# Designing a minibinder against a Streptomyces acetyltransferase

The binder covers a mostly helical surface of its target, a GNAT family N-acetyltransferase from Streptomyces, along with neighbouring loops and part of a strand.

Target sequence: MGMSVIVAAAQESDAEQIFRLQYLCFQSEAERYGNYRIEALVEPLDSVRASVGRDCVFVARLGDEVVGAVTGRVGEDGTARIGKLCVHPRLQRHGLGARLLLAVERALTTERGASLLRLHTGHRSDLNLRLYRRAGYAAVGDTTVDGVQQIVLEKAAPTGQEYAASA

Starting design, 66 residues: SPLVFTKEEKEKQGKIFNEMLKLLKEKGFKNMSEEEKAKARVAFRRYPYVGPEKKELLKKVKKLVQ

In silico complex, binder last:
């Protein structure tokens, strides 16, 4: 691969590619857990487009192609919920997930005022669990999403100095 | 682009599409389980290839699974 991957805030023009990437990436999860109601699979393109304008959405681009995406949103209680993290299957295990996660965390904490970062994943999602634990998330409990039990993980929002040291 | 949908991924999506189409024809949408309905909606709404000969079929099946 002669081009580097760039992580950046999503633009509205990325919405269609994010939409297609979500379908590609979340089919395997749907099969693994028997859950075809995953928001990333069932939401229409207009929902993705609206999310890009409203939420903290980041993409990984290889040239003009979106090959990774993540979404975060801060609730009224100051908790940011991170989800829809996906990386093209052929580009997994190259650190893109970690780069996307760091980018959205930075925006959620420094720009949107999040004090707590929260996400969930399936119990058999070993790559995601490794990623989140390496990023400092700790399991705090379980939740049920469409009849599928998931692990809830949390991390206190890092300070501005912590982000500067890791840049 | 080799990073959009590979030949193998397109073949997998085609199999899922045809499986759901067969089930729709055999049971009818209202007789499918909630899990089957959800899977059919994903397969029909998000099928990654739309050629001219499949455009009418996709429009028809999307209507049937709403």
């Amino acid at each position: 691969m002669g081009m580097s991957v760039i992580v950046a805030a999503a633009q509205e023009s990325d919405a269609e590619q994010i939409f297609r990437l979500q379908y590609l990436c979340f089919q395997s999860e749907a099969e693994r857990y028997g859950n075809y109601r995953i928001e990333a699979l069932v939401e229409p393109l207009d929902s993705v487009r609206a999310s890009v304008g409203r939420d903290c959405v980041f993409v990984a681009r290889l040239g003009d192609e979106v090959v990774g995406a993540v979404t975060g949103r801060v609730g009224e209680d100051g908790t940011a919920r991170i989800g829809k993290l996906c990386v093209h299957p052929r580009l997994q295990r190259h650190g893109l997930g970690a780069r996307l996660l760091l980018a959205v965390e930075r925006a959620l904490t420094t720009e949107r005022g999040a004090s707590l970062l929260r996400l969930h994943t399936g119990h058999r999602s070993d790559l995601n669990l490794r990623l989140y634990r390496r990023a400092g998330y700790a399991a705090v409990g379980d939740t049920t999403v469409d009849g599928v039990q998931q692990i809830v993980l949390e991390k206190a929002a890092p300070t501005g100095q912590e982000y500067a040291a890791s840049a | 682009s080799p990073l959009v949908f590979t030949k193998e991924e397109k073949e997998k999506q085609g199999k899922i599409f045809n499986e759901m189409l067969k089930l729709l024809k055999e049971k009818g949408f209202k007789n499918m389980s909630e899990e089957e309905k959800a899977k059919a909606r994903v397969a029909f709404r998000r099928y990654p290839y739309v050629g001219p000969e499949k455009k009418e079929l996709l429009k028809k099946v999307k209507k049937l699974v709403q």

On the target, Phe19, Tyr23, Leu24, Tyr36 and Leu41 offer aromatic and aliphatic surface, while Glu31, Arg37, Glu65 and Arg90 supply charge. The binder meets them with its N-terminal loop and first two helices.

All structures and effects on binding here are computational judgements of a modelled interface, not measurements. Each variant is built on and compared with the current lead, initially the starting design. Substitutions always refer to the binder.

## 1. E9K + E35P

E9K + E35P is predicted to bind more weakly. In the lead, binder Glu9 rests against target Leu24, and Glu35 only grazes target Arg37. The variant cannot be placed reliably on the target. Charge reversal in helix 1 or a helix-disrupting proline in helix 2 could be responsible.

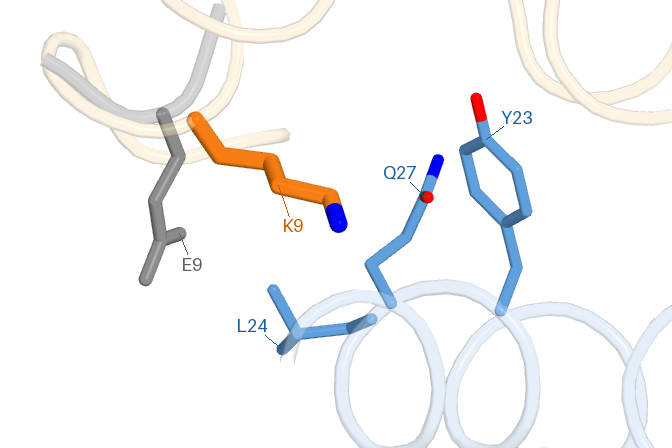
E9K laid onto the earlier pose near target Tyr23, Leu24 and Gln27, with the old side chain gray, the new one orange and target residues blue. Here and below, any dashes link polar atoms that lie close in one sampled model; only those that persist from model to model count as bonds in the text.

## 2. K39I + R46F

K39I + R46F comes out behind in the prediction, and its binding mode is uncertain. In helix 2 of the lead, Lys39 lies against target Tyr36. Binder Arg46 contacts target Phe19, Tyr23 and Leu41 and hydrogen-bonds to the backbone of Ala40 and Leu41. A phenylalanine side chain cannot donate those bonds, a plausible cost.

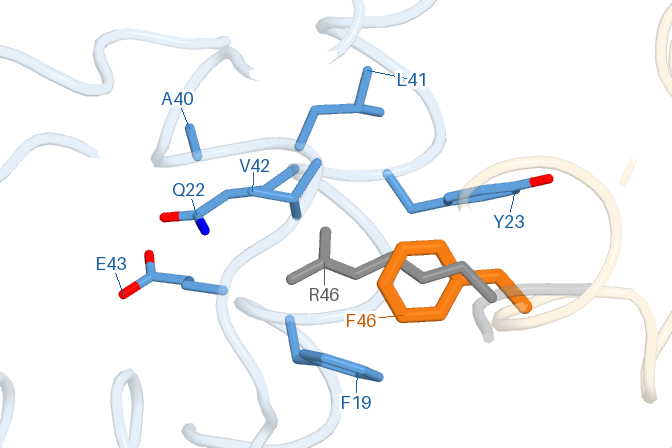
R46F with target Phe19, Tyr23, Ala40 and Leu41.

## 3. L3I + K12N

The pair L3I + K12N is predicted to diminish binding. Binder Leu3 ordinarily sits against target Glu65 and bonds through its backbone to His88, while binder Lys12 forms a salt bridge with target Glu31. Neutral asparagine cannot keep that bridge, and isoleucine branches closer to the backbone than leucine. No dependable structure emerges to test either explanation.

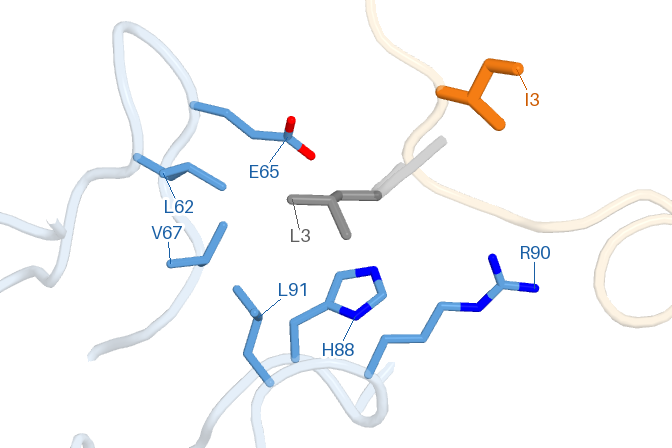
L3I laid onto the earlier pose near target Leu62, Glu65 and His88.

## 4. A38G + Y47K

A38G + Y47K is predicted to be damaging, and the model settles on no clear arrangement. The lead's Ala38 nestles against target Tyr36 and Arg37, whereas its Tyr47 hardly reaches target Tyr23. Glycine removes the contacting methyl group and may loosen helix 2.

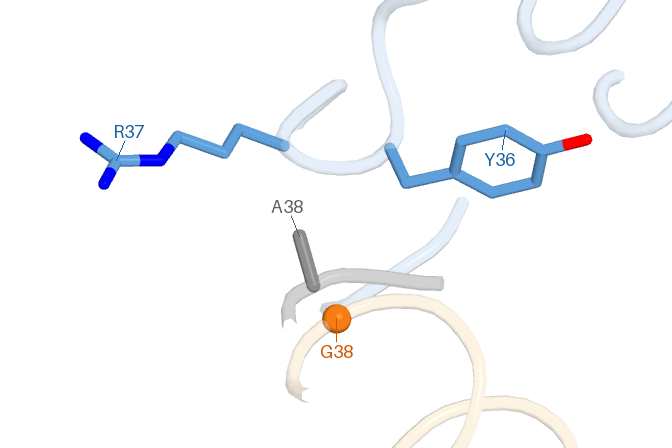
A38G beside target Tyr36 and Arg37.

## 5. E9D + Q13F

E9D + Q13F is predicted to bind much more tightly and becomes the current lead. In helix 1, Asp9 keeps the contact with target Leu24 and adds a salt bridge to Arg90. Binder Gln13 had hydrogen-bonded to target Tyr23 and Gln27; Phe13 instead lies across Tyr23, Leu24 and Gln27.

Elsewhere, binder Ile16 meets target Gln27, and the backbone of binder Leu3 bonds to target Arg90. Covering nonpolar surface and pairing charges may both contribute.

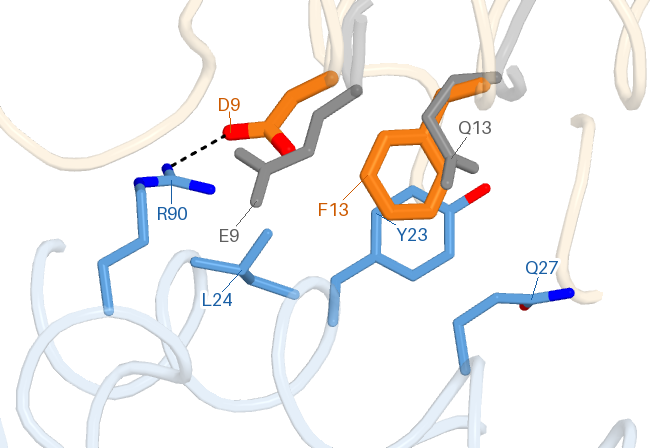
Q13F and E9D with target Tyr23, Leu24, Gln27 and Arg90.

## 6. P2K + K59E

P2K + K59E is predicted to be advantageous, and both substitutions are carried forward. Binder Lys2, like the proline before it, only brushes target Glu65, and position 59 in helix 3 makes no lasting target contact. Binder Val4, however, trades a backbone hydrogen bond to target Glu65 for contact with Arg20 and Leu21. Removing proline may let the loop resettle.

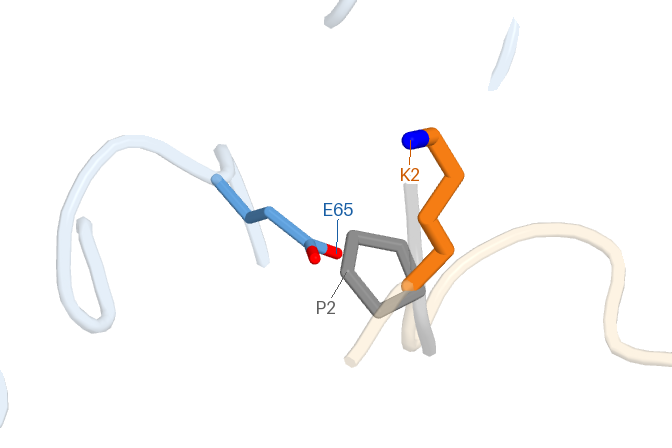
P2K beside target Glu65.

## 7. F5Y + L58A

F5Y + L58A comes out ahead in the prediction and takes over as the current lead. Binder Phe5 touched target Arg20, Tyr23 and Leu24. Tyr5 stays against Arg20 and hydrogen-bonds to its backbone, a role suited to the added hydroxyl.

Binder Arg46 also gains a bond to the backbone of target Glu43, and binder Tyr49 meets target Glu16 and Phe19. Position 58 stays off the interface, though an indirect contribution is possible.

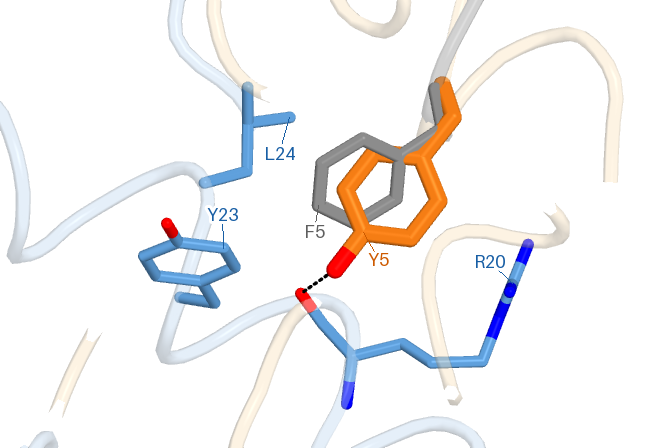
F5Y with target Arg20, Tyr23 and Leu24.

## 8. Y5L + D9Q

With Y5L + D9Q, the binder is predicted to bind more weakly. Its Leu5 still touches target Arg20 and its Gln9 still touches target Leu24, but the hydrogen bond to Arg20 and the salt bridge to Arg90 disappear. Retained packing, even with binder Val4 newly against target His88, apparently does not compensate.

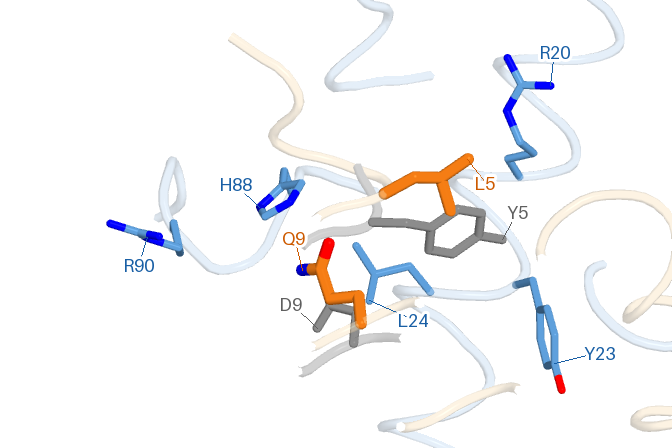
Y5L and D9Q with target Arg20, Leu24 and Arg90.

## 9. Y5D + Y49F

Y5D + Y49F is predicted to be severely damaging. Binder Asp5 has no consistent target contact. Binder Tyr49 had lain against target Glu16, Phe19 and Leu45, with a backbone hydrogen bond to Arg20; Phe49 merely skims Arg20. Binder Glu8 gains a salt bridge to target Arg90, but the bridge from binder Lys12 to target Glu31 goes. Either tyrosine, or both, may be needed to seat this region.

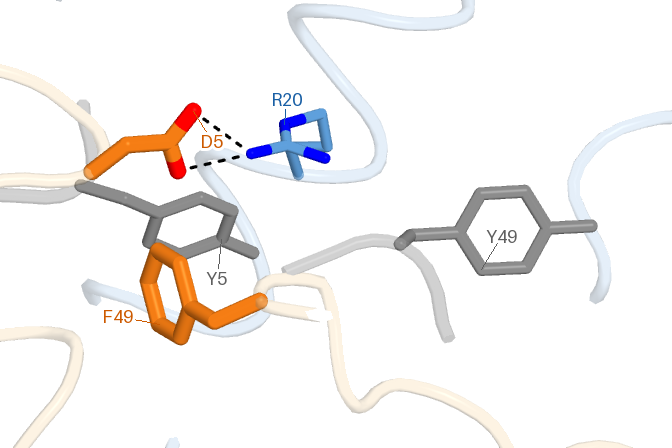
Y49F and Y5D near target Arg20, with the old binder laid onto the new pose.

## 10. K2I + A43L

K2I + A43L is predicted to diminish binding sharply. Binder Lys2, whose backbone bonds to target Glu65 in the current lead, gives way to an isoleucine against Gln17 and Asp64. Binder Leu3 loses its backbone bonds to target Glu65 and His88, and binder Asp9 its bridge to target Arg90, suggesting a displaced loop. In helix 2, Leu43 remains as peripheral as the alanine was.

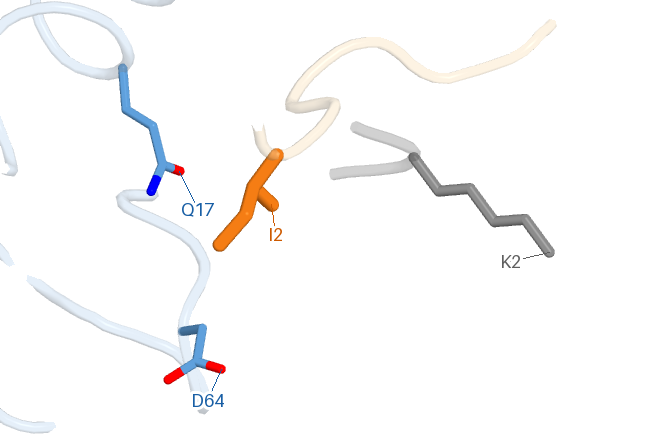
K2I near target Gln17 and Asp64, with the old binder laid onto the new pose.

## 11. F13W + I16V

F13W + I16V comes out far behind in the prediction, with no trustworthy placement. The lead's Phe13 covers target Tyr23, Leu24 and Gln27, and its Ile16 adjoins Gln27. Tryptophan may be too large for this patch, or valine too short.

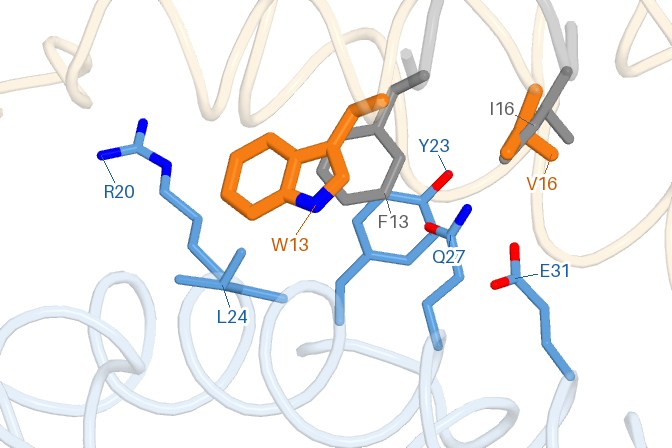
F13W and I16V with target Tyr23, Leu24 and Gln27.

## 12. A38L + V50I

A38L + V50I is predicted to bind much more weakly. Both enlarged side chains keep their target partners: Tyr36 and Arg37 for Leu38, and Tyr23 for Ile50. Yet binder Val42 leaves target Tyr36, and binder Val4 and Tyr49 lose interactions with target Arg20. Extra bulk may push helix 2 out of position.

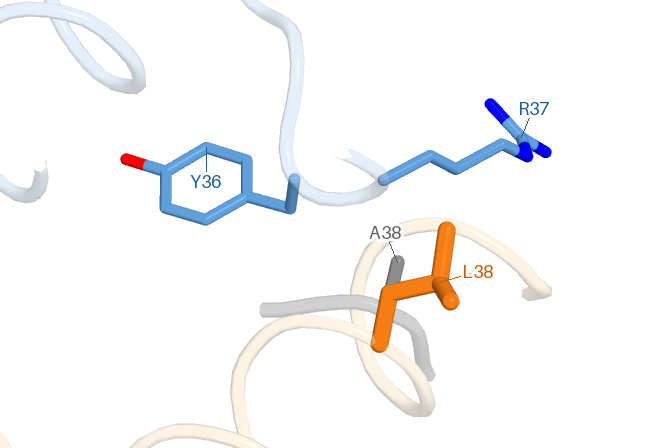
A38L against target Tyr36 and Arg37.

## 13. D9Y + V42L

The prediction for D9Y + V42L is a steep loss of binding, and the complex cannot be modelled with confidence. Tyrosine removes the charge that pairs binder Asp9 with target Arg90. Binder Val42 fits among target Tyr23, Tyr36 and Leu41, where the longer leucine may be crowded.

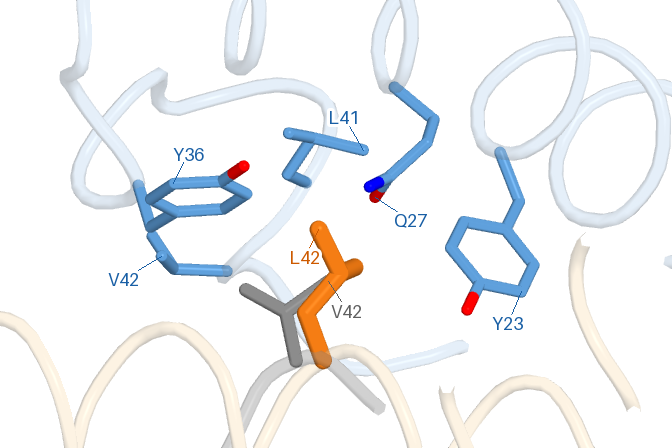
V42L laid onto the earlier pose among target Tyr23, Tyr36 and Leu41.

## 14. A43F + R46D

A43F + R46D is predicted to be highly damaging. Binder Phe43 reaches target Gln27, but Asp46 makes only glancing contacts. Gone are the hydrogen bonds from binder Arg46 to the backbone of target Phe19, Ala40, Leu41 and Glu43. Backbone carbonyls suit a long, positive donor, so a short, negative acceptor is the likely problem. The binder's Leu3 also loses its hold on target Glu65 and His88.

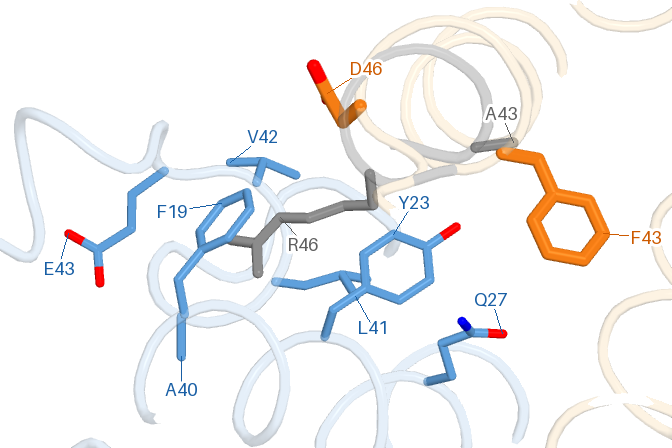
R46D and A43F with target Phe19, Tyr23, Gln27, Ala40, Leu41 and Glu43.

## 15. D9E + F13Q

D9E + F13Q, which restores two starting residues, is predicted to bind far more weakly. Binder Glu9 touches target Leu24 but, despite its charge, does not bridge to Arg90. Binder Gln13 hydrogen-bonds to target Tyr23 yet leaves Leu24 and Gln27, and binder Ile16 also parts from Gln27. This mirrors variant 5, again without separating the two positions.

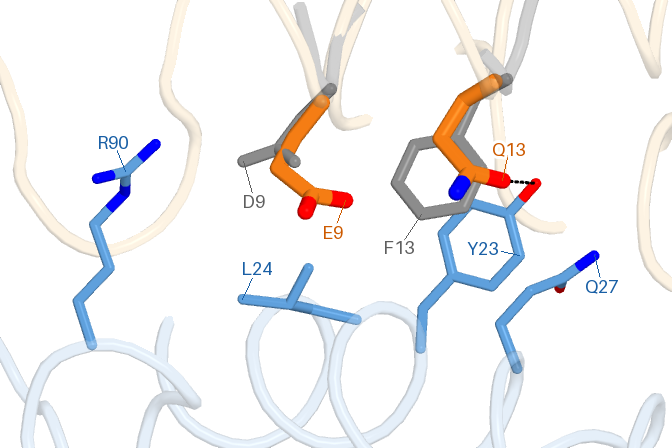
F13Q and D9E with target Tyr23, Leu24, Gln27 and Arg90.

## 16. F13L + E35R

F13L + E35R is predicted to be tolerated, about level with the current lead, which is kept. Binder Leu13 covers target Tyr23, Leu24 and Gln27 as phenylalanine does, so a ring seems unnecessary. Binder position 35 swaps a salt bridge with target Arg37 for contact with Gly34 and Tyr36, while binder Glu34 takes over the bridge. The bridge from binder Lys12 to target Glu31 is lost without evident net cost.

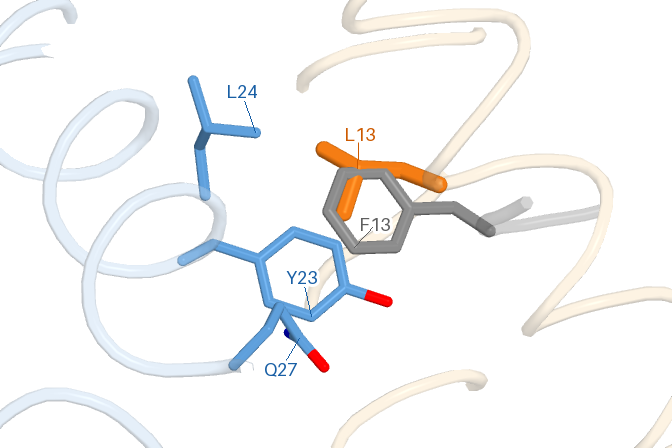
F13L against target Tyr23, Leu24 and Gln27.

## 17. L3M + E34V

L3M + E34V comes out behind in the prediction. Binder Leu3 had lain against target Leu62 and Glu65, with backbone bonds to Glu65 and His88; Met3 scarcely contacts the target. Binder Val34 loses the backbone bond that Glu34 made to target Arg37. Side chains can evidently influence backbone contacts, perhaps by shifting the chain.

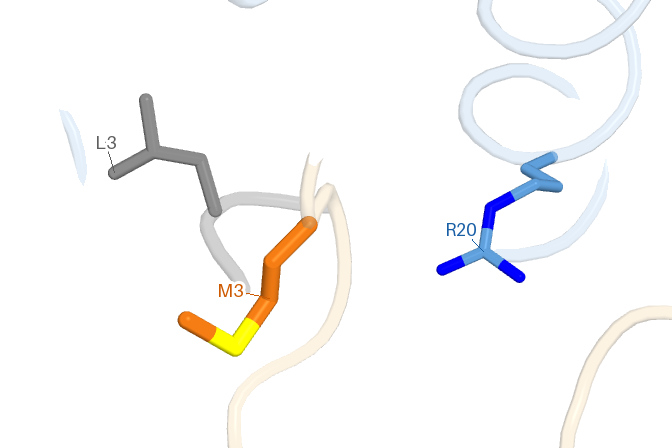
L3M near target Arg20, with the old binder laid onto the new pose.

## 18. S1M + K39W

S1M + K39W is predicted to reduce binding greatly, and the binder's position becomes uncertain. In the lead, Ser1 touches target Glu65 and Lys39 lies along target Tyr36. Both replacements are bulkier and more hydrophobic, but the contacts do not reveal which is responsible.

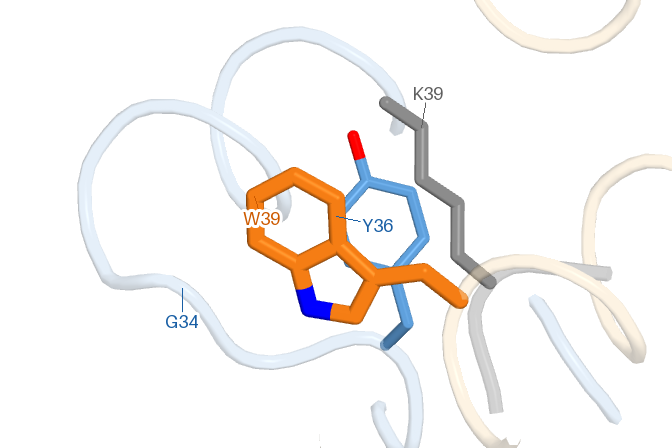
K39W near target Gly34 and Tyr36.

## What this target wants from a binder

The best design is variant 7, carrying P2K + F5Y + E9D + Q13F + L58A + K59E. Its interface is modelled with confidence, and it is predicted to bind much more tightly than the starting design.

Final sequence: SKLVYTKEDKEKFGKIFNEMLKLLKEKGFKNMSEEEKAKARVAFRRYPYVGPEKKELAEKVKKLVQ

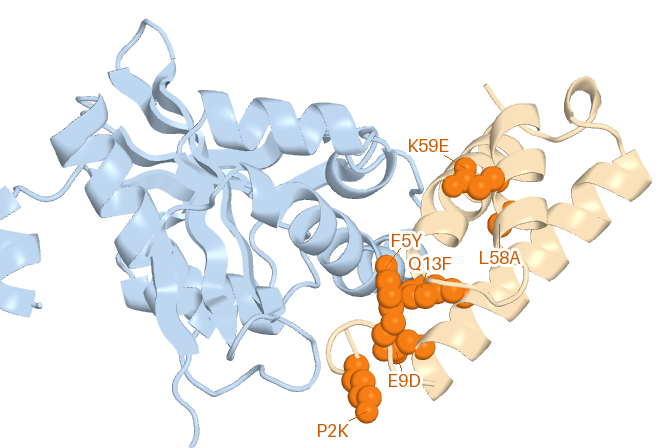
The final complex, with the target pale blue, the binder pale orange and side chains that differ from the start as orange spheres.

Because substitutions come in pairs, each preference is an inference. In the binder's N-terminal loop, the predictions favor Leu3 beside target Leu62, Glu65 and His88, and Tyr5 bonding to the backbone of target Arg20. In helix 1, they favor a short acid, Asp9, facing target Arg90, and phenylalanine or leucine at position 13 over target Tyr23, Leu24 and Gln27.

In helix 2, they favor compact Ala38 and Val42 against target Tyr36, with Lys39 alongside, Arg46 donating hydrogen bonds to the target backbone, and Tyr49 against target Glu16, Phe19 and Leu45. Binder position 35 appears to accept either charge.

The predictions argue against adding bulk at binder positions 38, 39, 42 and 43, placing tryptophan or glutamine at 13, introducing proline or glycine into helix 2, and giving up the polar interactions of Tyr5, Asp9 and Arg46.